The two sequences come first.

Target, a YopX protein domain-containing protein from Bacillales (possibly one domain of it): MIKNGNYCIFKGEEYEMTEDMDGNLLILTDNPLSIKEGFIDRFNSKVFSKIVTPHEITNCYSIRTKGKLDGKVVNISKETTDQYYIGTSDSIIAQELGLEQTDKYYYDKWIPKDQVEVFEEKIDIKF
Starting binder, a 79-residue minibinder: MEKALEKLKKRLDDGRYSEETQEKILEVIKKMDSESAEKLFSLFKNTYYLKIFANIVDNIDEPSEEGQKAAQEILEEIQ

Predicted starting complex, target first:
Amino acid sequence: MIKNGNYCIFKGEEYEMTEDMDGNLLILTDNPLSIKEGFIDRFNSKVFSKIVTPHEITNCYSIRTKGKLDGKVVNISKETTDQYYIGTSDSIIAQELGLEQTDKYYYDKWIPKDQVEVFEEKIDIKF
Amino acid sequence: MEKALEKLKKRLDDGRYSEETQEKILEVIKKMDSESAEKLFSLFKNTYYLKIFANIVDNIDEPSEEGQKAAQEILEEIQ
């Protein structure tokens, strides 16, 4: 699974983490069984959330999934069984890698997984 | 309005959302009145509400009145 966002460890499991407008710390999941654990589904969005306190979490960090291809670093946003969807906003990198412009400010394409070295950029978050 | 749309587009273009999802979000906002659109731009600075709305519009075949209704419901509950 491709990880891009802020994360934390709650009860030994990793969750995506965010804040609501009131500054409450939230953990998120797409698992509807989470309702049994006190998560709620606001606006019928299928984004299940739970308010937590900093005491209840052990680690917080930001993750961005990147790929290295021909000495260039690109973003990885999604995957299939055998491909990554790579992208960049840097037109020079895009030209060198043969990426197609798919949006005004972005270039991307599907590429075989065996051509890309995947890594995560992980930065600790302090409260 | 156009400046705020451009800022939102850049935020959406960080690899978290598909082009289809991005387009649906922007089309809904463009069809809303300017006051509601400004409130949404402020709200969507918060990644939680942006994720909620993105997930709602992903389940809509056309970015239409359903998307606008969902956006208004979110604005009403938090304000």

The structures and the direction of every binding change described here are computational predictions, and none has been confirmed by measurement.

The target site combines strand residues (Glu16, Thr18, Glu19, Asp20, Leu26, Leu28, Ser49, Ser77, Lys78, Thr102 and Asp103) with loop residues (Met21, Arg42, Phe43, Ser45, Lys46 and Val47). It therefore offers greasy patches next to acidic and basic side chains. The starting binder meets it mainly through helix 4. Tyr48, Tyr49, Lys51, Ile52, Asn55 and Ile56 lie there, with Thr47 hydrogen-bonding to target Thr18. Leu43 on helix 3 and Asn46 in the following loop sit near target Met21, while Ile74 and Glu77 on helix 5 lie against target Phe43. Below, "the parent" is the best design so far; a candidate replaces it only if predicted to bind better.

## Candidate 1: Y48W/E77D

In the starting binder, Tyr48 packs on target Thr18, Asp20, Leu26, Leu28 and Ser49 and hydrogen-bonds to Ser49. Glu77 packs on target Phe43. The sequence containing Y48W/E77D is predicted to bind the target far more loosely, so the parent is unchanged. The model gives no reliable placement for this variant, leaving its new contacts unknown. One plausible factor is that tryptophan is bulkier than tyrosine and lacks its hydroxyl.

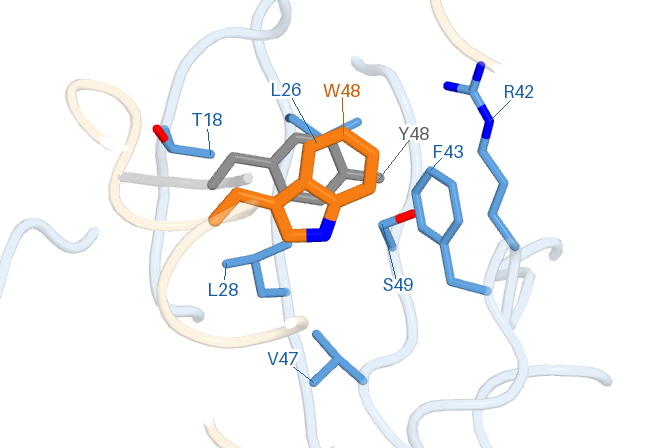
Close-up of Y48W, with the old side chain in gray, the new one in orange and target residues, including Leu26, Leu28 and Ser49, in blue. Dashes in these pictures mark polar contacts in a single prediction; the text goes by what most predictions agree on, which may be fewer bonds.

## Candidate 2: K51I/N55W

Lys51 forms a salt bridge with target Glu16 and packs on Val47; Asn55 hydrogen-bonds to the backbone of Ser45 and also packs on Val47. If the binder takes on K51I/N55W, its engagement with the target will likely be impaired, and neither substitution is kept. The pose shifts. Ile51 makes only marginal contact, whereas Trp55 hydrogen-bonds to Glu16 and spreads over Glu16, Leu28, Thr29, Asp30 and Val47. Elsewhere, Leu43 loses Met21 and Asn46 loses Glu19. Ile51 probably gives up a charge interaction for little in return.

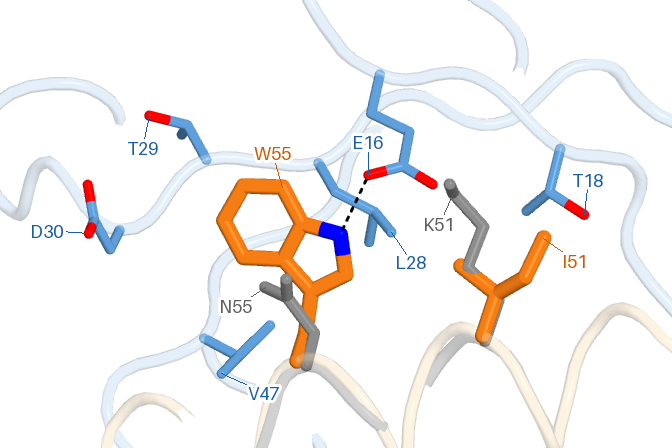
Close-up of K51I and N55W, the old binder laid onto the new pose, with target Glu16, Leu28, Asp30 and Val47 among the residues drawn.

## Candidate 3: N46S/I56V

Asn46 hydrogen-bonds to the backbone of target Glu19, and Ile56 packs on Ser45. Taken as a pair, N46S/I56V appears to disfavor binding in the prediction, and the parent stays in place. Val56 keeps its contact with Ser45, but Ser46 only grazes Glu19, and Tyr49 loses its hydrogen bond to the backbone of Met21. Serine is shorter than asparagine, which may explain the lost contact at position 46.

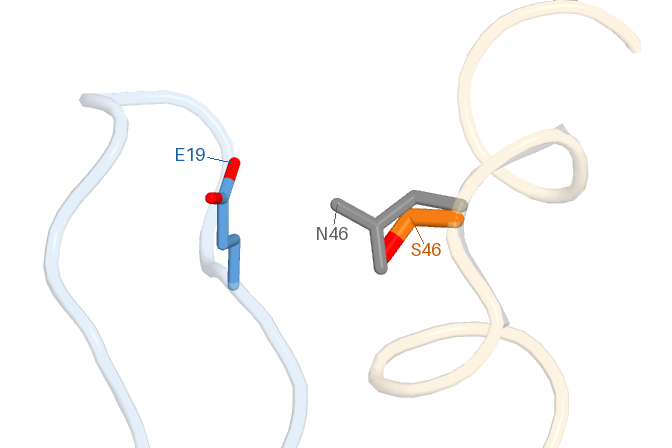
Close-up of N46S, the old binder laid onto the new pose, beside target Glu19.

## Candidate 4: Q22L/L43F

Gln22, on helix 2, has no lasting contact with the target; Leu43 packs on target Met21. As a variant of the parent, Q22L/L43F is predicted to be a weaker binder of the target, and it is set aside. Leu22 remains out of contact and Phe43 still packs on Met21. Glu77 gains a salt bridge with target Arg42, while Tyr49 no longer packs on Asp20. These contacts do not clearly account for the result.

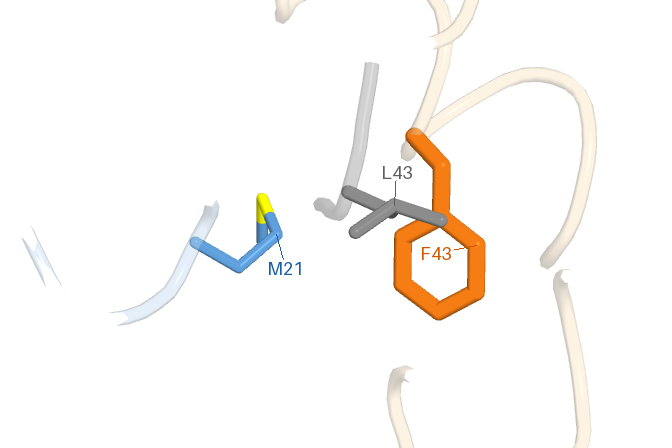
Close-up of L43F beside target Met21.

## Candidate 5: L43W/E73K

Leu43 again starts from its packing on target Met21, and Glu73, on helix 5, has a marginal contact with Phe43. Swapping in L43W/E73K is expected to leave a much weaker binder of the target, so the parent remains. Trp43 still packs on Met21, and Lys73 has no stable contact. Arg16 gains a salt bridge with target Glu16, Asn46 a hydrogen bond to Thr18, and Tyr48 packing on Val47, though Tyr48 loses Asp20. The contacts do not explain so large a drop.

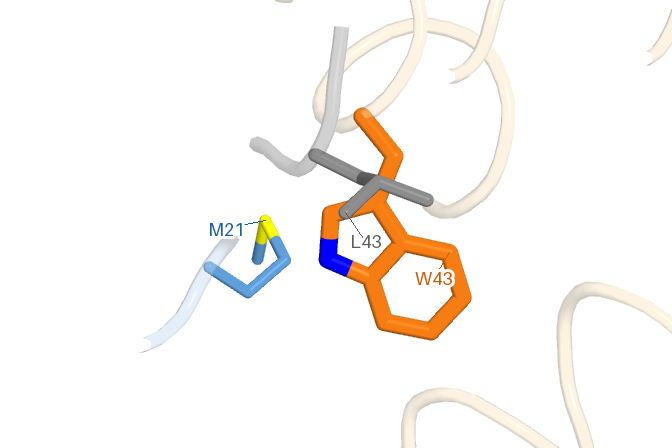
Close-up of L43W beside target Met21.

## Candidate 6: Y49F/K51G

Tyr49 packs on target Asp20 and Met21 and hydrogen-bonds to the backbone of Met21. Lys51 contributes its salt bridge with Glu16 and its packing on Val47. Evaluated together, Y49F/K51G gives a binder predicted to bind much more weakly than the parent, which is retained. The variant's pose is too uncertain to read contacts from. Phenylalanine lacks the tyrosine hydroxyl and glycine has no side chain to replace lysine's, so both polar interactions are probably lost; their separate shares are unknown.

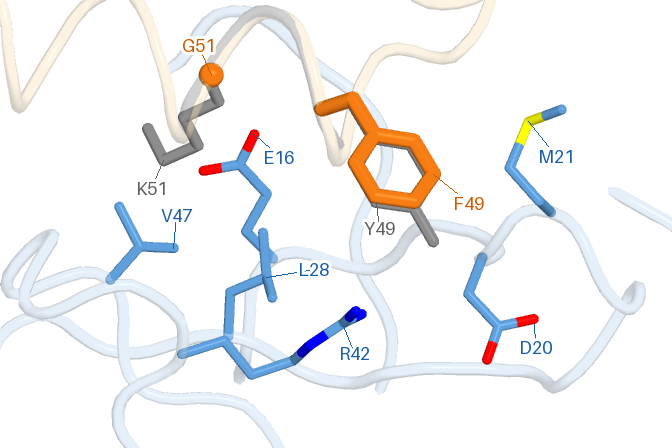
Close-up of Y49F and K51G, the variant laid onto the earlier design's pose, with target Glu16, Asp20, Met21 and Val47 among the residues drawn.

## Candidate 7: E6A/K51R

Glu6, on helix 1, does not steadily touch the target, while Lys51 pairs with target Glu16 and packs on Val47. The sequence containing E6A/K51R is predicted to bind the target more loosely, and the parent carries on unaltered. Arg51 keeps both contacts and adds a salt bridge with Asp30. Tyr48 gains Val47 but loses Asp20, Asn55 gains packing on Ser45, and Glu77 pairs with Arg42. The added contacts give no clear reason for the decline.

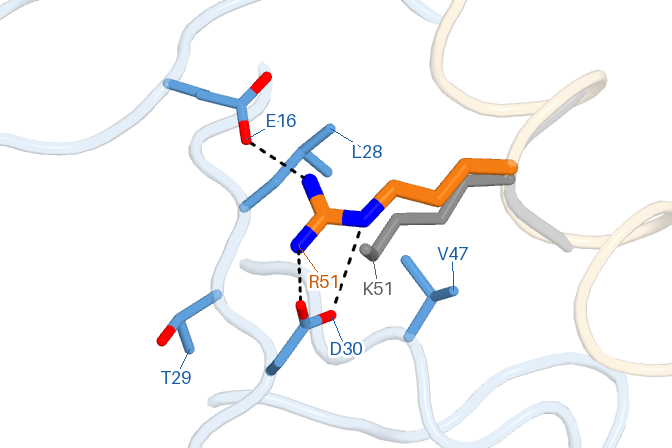
Close-up of K51R, the old binder laid onto the new pose, with target Glu16, Leu28, Asp30 and Val47 among the residues drawn.

## Candidate 8: S18A/I74V

Ser18 sits in a loop without lasting target contact, and Ile74 packs on target Phe43. If the binder takes on S18A/I74V, its engagement with the target will likely be impaired; both positions keep their original residues. Val74 still packs on Phe43. Arg16 gains a hydrogen bond to Ser77, Tyr48 gains Val47, and Glu77 gains a salt bridge with Arg42. Valine's smaller side chain may fill the space against Phe43 less well, but the contacts do not settle the matter.

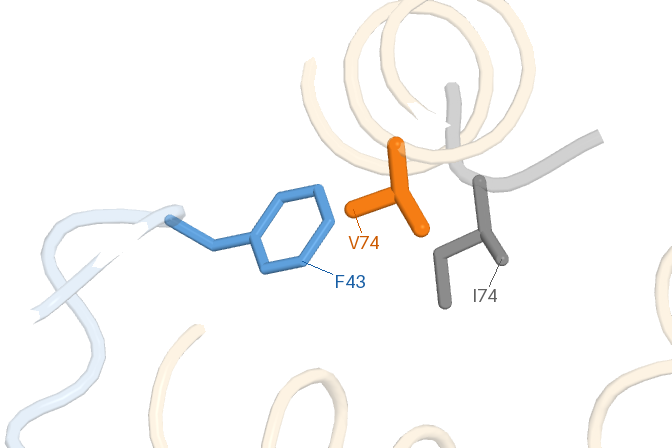
Close-up of I74V beside target Phe43.

## Candidate 9: Y48H/N55Q

Here the changes fall on Tyr48, with its broad packing and its hydrogen bond to target Ser49, and on Asn55, which hydrogen-bonds to the backbone of Ser45 and packs on Val47. Together, Y48H/N55Q appears to disfavor binding strongly, according to the prediction, and the parent is kept. No dependable pose emerges, so the fate of these contacts is unclear. Histidine is smaller and more polar than tyrosine, and may cover the greasy surface less well.

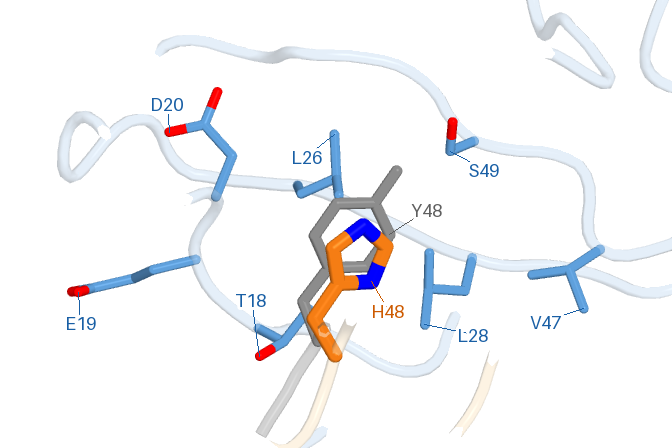
Close-up of Y48H, with target Thr18, Asp20, Leu26, Leu28 and Ser49 among the residues drawn.

## Candidate 10: R16K/E77D

Arg16, in a loop, has only a slight contact with target Asn4, and Glu77 packs on Phe43. As a variant of the parent, R16K/E77D is predicted to be an about equally effective binder of the target, and it is not carried forward. Lys16 hydrogen-bonds to the backbone of Ile2. Asp77 keeps Phe43 and adds a salt bridge with Arg42, while Lys10 gains packing on Asp103. Preserving the charge at both positions may help explain the small net effect.

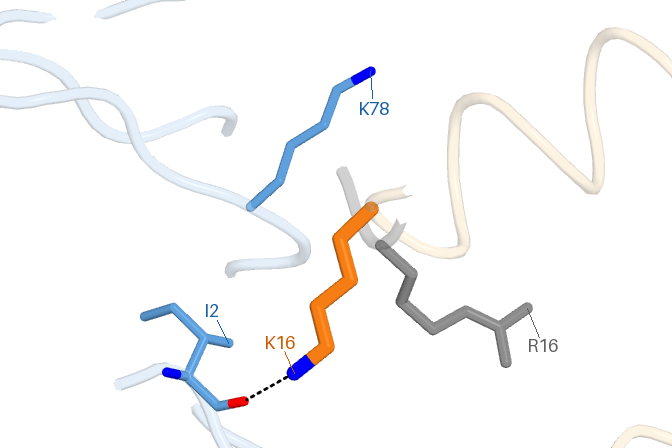
Close-up of R16K, the old binder laid onto the new pose, with target Ile2 and Lys78 drawn.

## Candidate 11: E19D/E73W

Glu19, on helix 2, has no lasting target contact, and Glu73 only brushes Phe43. Swapping in E19D/E73W is expected to leave the binder about as good as before, and the parent is not replaced. Asp19 forms a salt bridge with target Lys78, Trp73 packs on Phe43, and the backbone of Glu77 hydrogen-bonds to Arg42. Against this, Lys9 lies close to the like-charged Lys78, and Tyr48 gains Val47 but loses Thr18 and Asp20. The gains and losses may roughly cancel.

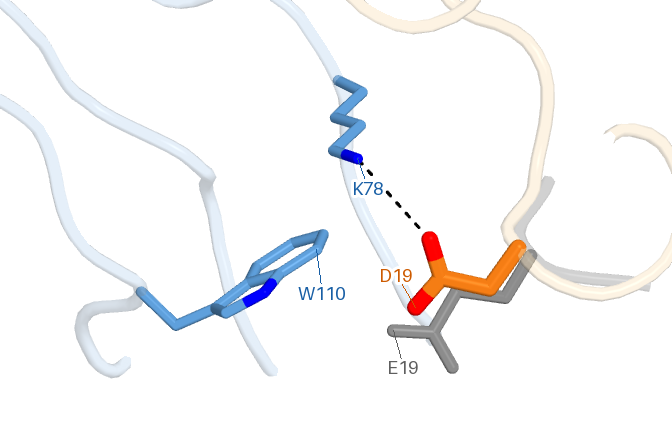
Close-up of E19D, the old binder laid onto the new pose, with target Lys78 and Trp110 drawn.

## Candidate 12: E6D/Y48S

Glu6 is away from any steady target contact; Tyr48 has the packing and hydrogen bond described above. Evaluated together, E6D/Y48S gives a binder predicted to bind far more weakly than the parent, and both substitutions are dropped. The variant cannot be placed on the target with confidence. Serine retains a hydroxyl but has neither the bulk nor the aromatic ring of tyrosine, so much of the packing is probably lost.

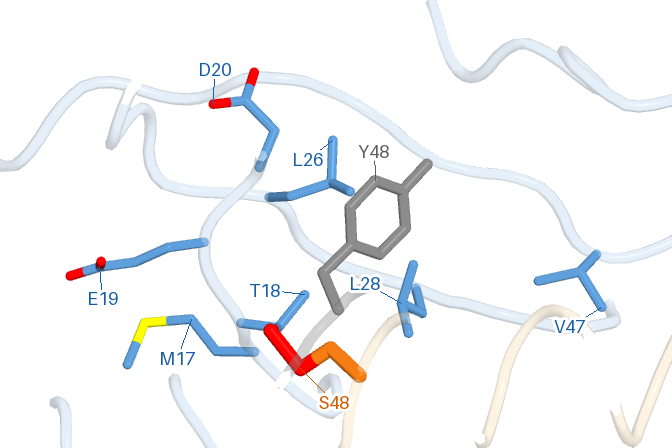
Close-up of Y48S, with target Thr18, Asp20, Leu26, Leu28 and Val47 among the residues drawn.

## Candidate 13: N46L/E77D

Asn46 hydrogen-bonds to the backbone of target Glu19, and Glu77 packs on Phe43. The sequence containing N46L/E77D is predicted to bind the target more tightly and becomes the new parent, with both substitutions carried forward. Leu46 packs on Asp20 and Met21 instead. Asp77 keeps Phe43 and adds a salt bridge with Arg42. Tyr48 gains Val47 as Lys51 loses it. A greasy side chain plausibly suits Met21, but the pair does not isolate either contribution.

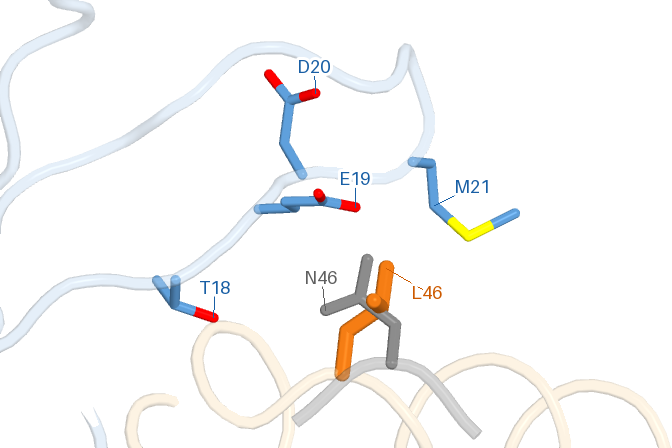
Close-up of N46L, with target Thr18, Glu19, Asp20 and Met21 drawn.

## Candidate 14: Y48L/D77E

In this parent, Tyr48 also packs on target Val47, and its backbone hydrogen-bonds to Thr18; Asp77 pairs with Arg42 and packs on Phe43. If the binder takes on Y48L/D77E, its engagement with the target will likely be impaired, so Tyr48 and Asp77 remain. Leu48 keeps the backbone hydrogen bond but packs only on Asp20. Glu77 keeps Phe43 without the salt bridge. Leucine is greasy, yet it lacks tyrosine's ring and hydroxyl, a likely contributor.

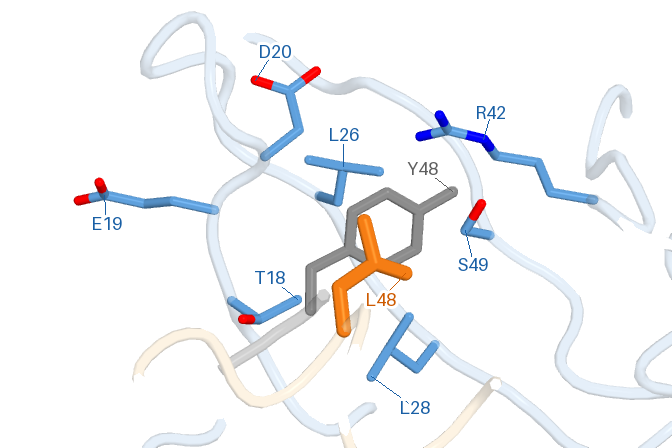
Close-up of Y48L, with target Thr18, Asp20, Leu26, Leu28 and Ser49 among the residues drawn.

## Candidate 15: E6K/K51F

Glu6 does not steadily touch the target, and Lys51 now contributes only its salt bridge with target Glu16. Taken as a pair, E6K/K51F appears to favor binding in the prediction; both substitutions join N46L/E77D in the new parent. Lys6 still makes no steady contact. Phe51 packs on Glu16 and Leu28, while Tyr48 loses Val47. The aromatic ring probably gains from covering Leu28, although the effect of E6K is not separated.

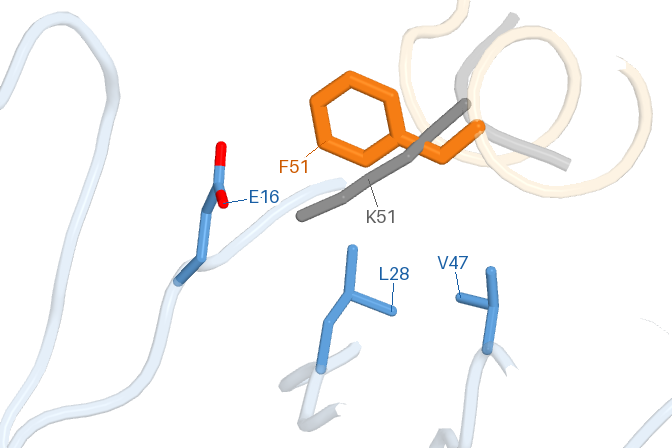
Close-up of K51F, with target Glu16, Leu28 and Val47 drawn.

## Candidate 16: Y48L/F51K

Tyr48 retains its packing on Thr18, Asp20, Leu26, Leu28 and Ser49, and Phe51 packs on Glu16 and Leu28. As a variant of the parent, Y48L/F51K is predicted to be a weaker binder of the target, leaving the parent as it was. Leu48 packs only on Asp20. Lys51 restores a salt bridge with Glu16, but Arg16 loses its own. One charge contact thus replaces another while greasy contact shrinks, a plausible reason for the decline.

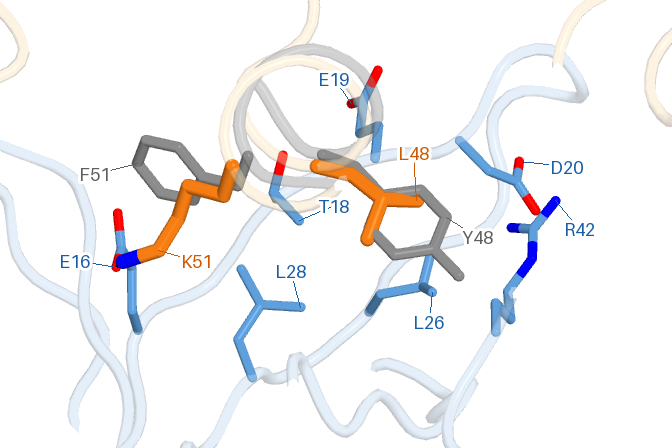
Close-up of Y48L and F51K, with target Glu16, Thr18, Asp20, Leu26 and Leu28 among the residues drawn.

## Candidate 17: K10R/N55V

Lys10, on helix 1, forms a salt bridge with target Asp103; Asn55 hydrogen-bonds to the backbone of Ser45 and packs on Val47. Swapping in K10R/N55V is expected to leave a much weaker binder of the target, and the parent persists. Arg10 hardly meets Asp103, and Val55 keeps only Val47. Tyr48 and Tyr49 gain Phe43, while Phe51 trades Glu16 for Val47. Valine's side chain cannot hydrogen-bond, so losing polar contacts at both positions may matter.

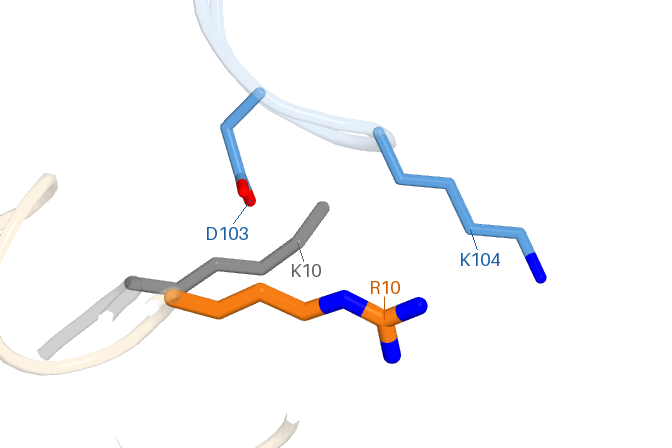
Close-up of K10R, the old binder laid onto the new pose, with target Asp103 and Lys104 drawn.

## Candidate 18: L46H/Y48A

Leu46 packs on target Met21, and Tyr48 holds its broad packing, its hydrogen bond to Ser49 and its backbone hydrogen bond to Thr18. Evaluated together, L46H/Y48A gives a binder predicted to bind far more weakly than the parent, and neither substitution is adopted. His46 still packs on Met21, but Ala48 reaches only Leu28, and Tyr49 loses both Asp20 and its hydrogen bond to Met21. Alanine is probably too small to replace tyrosine's contacts.

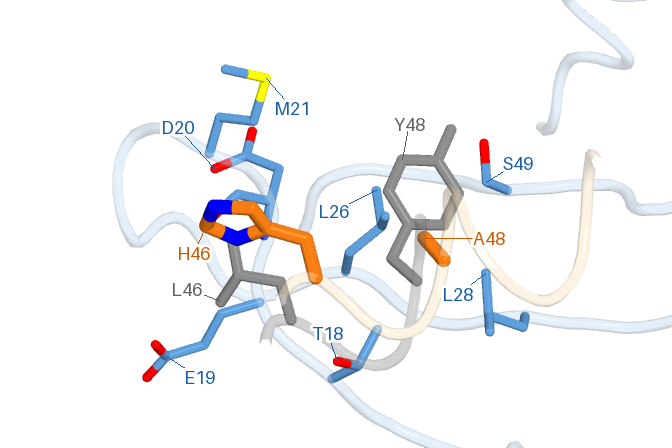
Close-up of L46H and Y48A, with target Asp20, Met21, Leu26, Leu28 and Ser49 among the residues drawn.

## The resulting design

The best design overall carries E6K, N46L, K51F and E77D, and is predicted to bind far better than the starting binder.

Final binder: MEKALKKLKKRLDDGRYSEETQEKILEVIKKMDSESAEKLFSLFKLTYYLFIFANIVDNIDEPSEEGQKAAQEILEDIQ

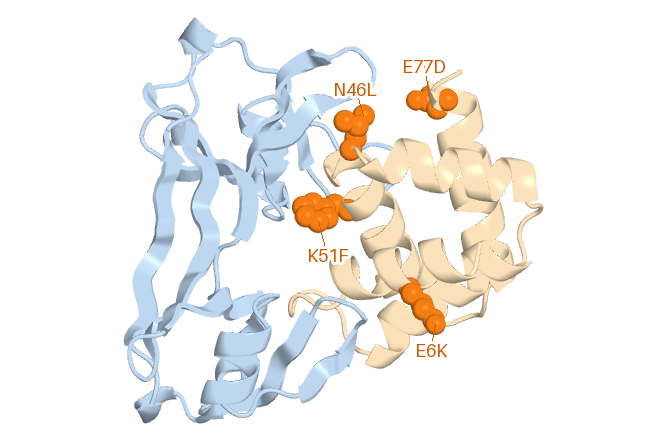
The whole final complex, with the target in pale blue, the binder in pale orange and the side chains that differ from the start shown as orange spheres.

## What this target wants from a binder

The predictions most consistently favor tyrosine at position 48. Tryptophan, histidine, serine, leucine and alanine all fare worse there, always alongside a second substitution. A side chain that combines an aromatic ring with a hydroxyl appears to suit the surface formed by target Thr18, Asp20, Leu26, Leu28 and Ser49.

Around it, the predictions favor a greasy residue at position 46, facing Met21, and an aromatic one at position 51, over Glu16 and Leu28. Leucine and phenylalanine appear there in the two improved candidates, but each arrives with a partner, so the credit stays shared. At position 51, isoleucine, glycine and arginine all belong to weaker pairs. Leucine at position 43 and isoleucine at position 74 are also best left alone on present evidence, as is tyrosine at position 49.

Polar contacts matter at the edges. Asparagine at position 55 reaches the backbone of Ser45, and the pairs replacing it with tryptophan, glutamine or valine all decline. Lysine at position 10 pairs with Asp103, a contact that arginine largely loses in its single trial. Aspartate at position 77 can pair with Arg42 while packing on Phe43, but its benefit is uncertain: with R16K the prediction hardly changes.

The main things to avoid are shrinking the side chain at position 48 and assuming that an added salt bridge guarantees a gain, since several weaker candidates acquire one.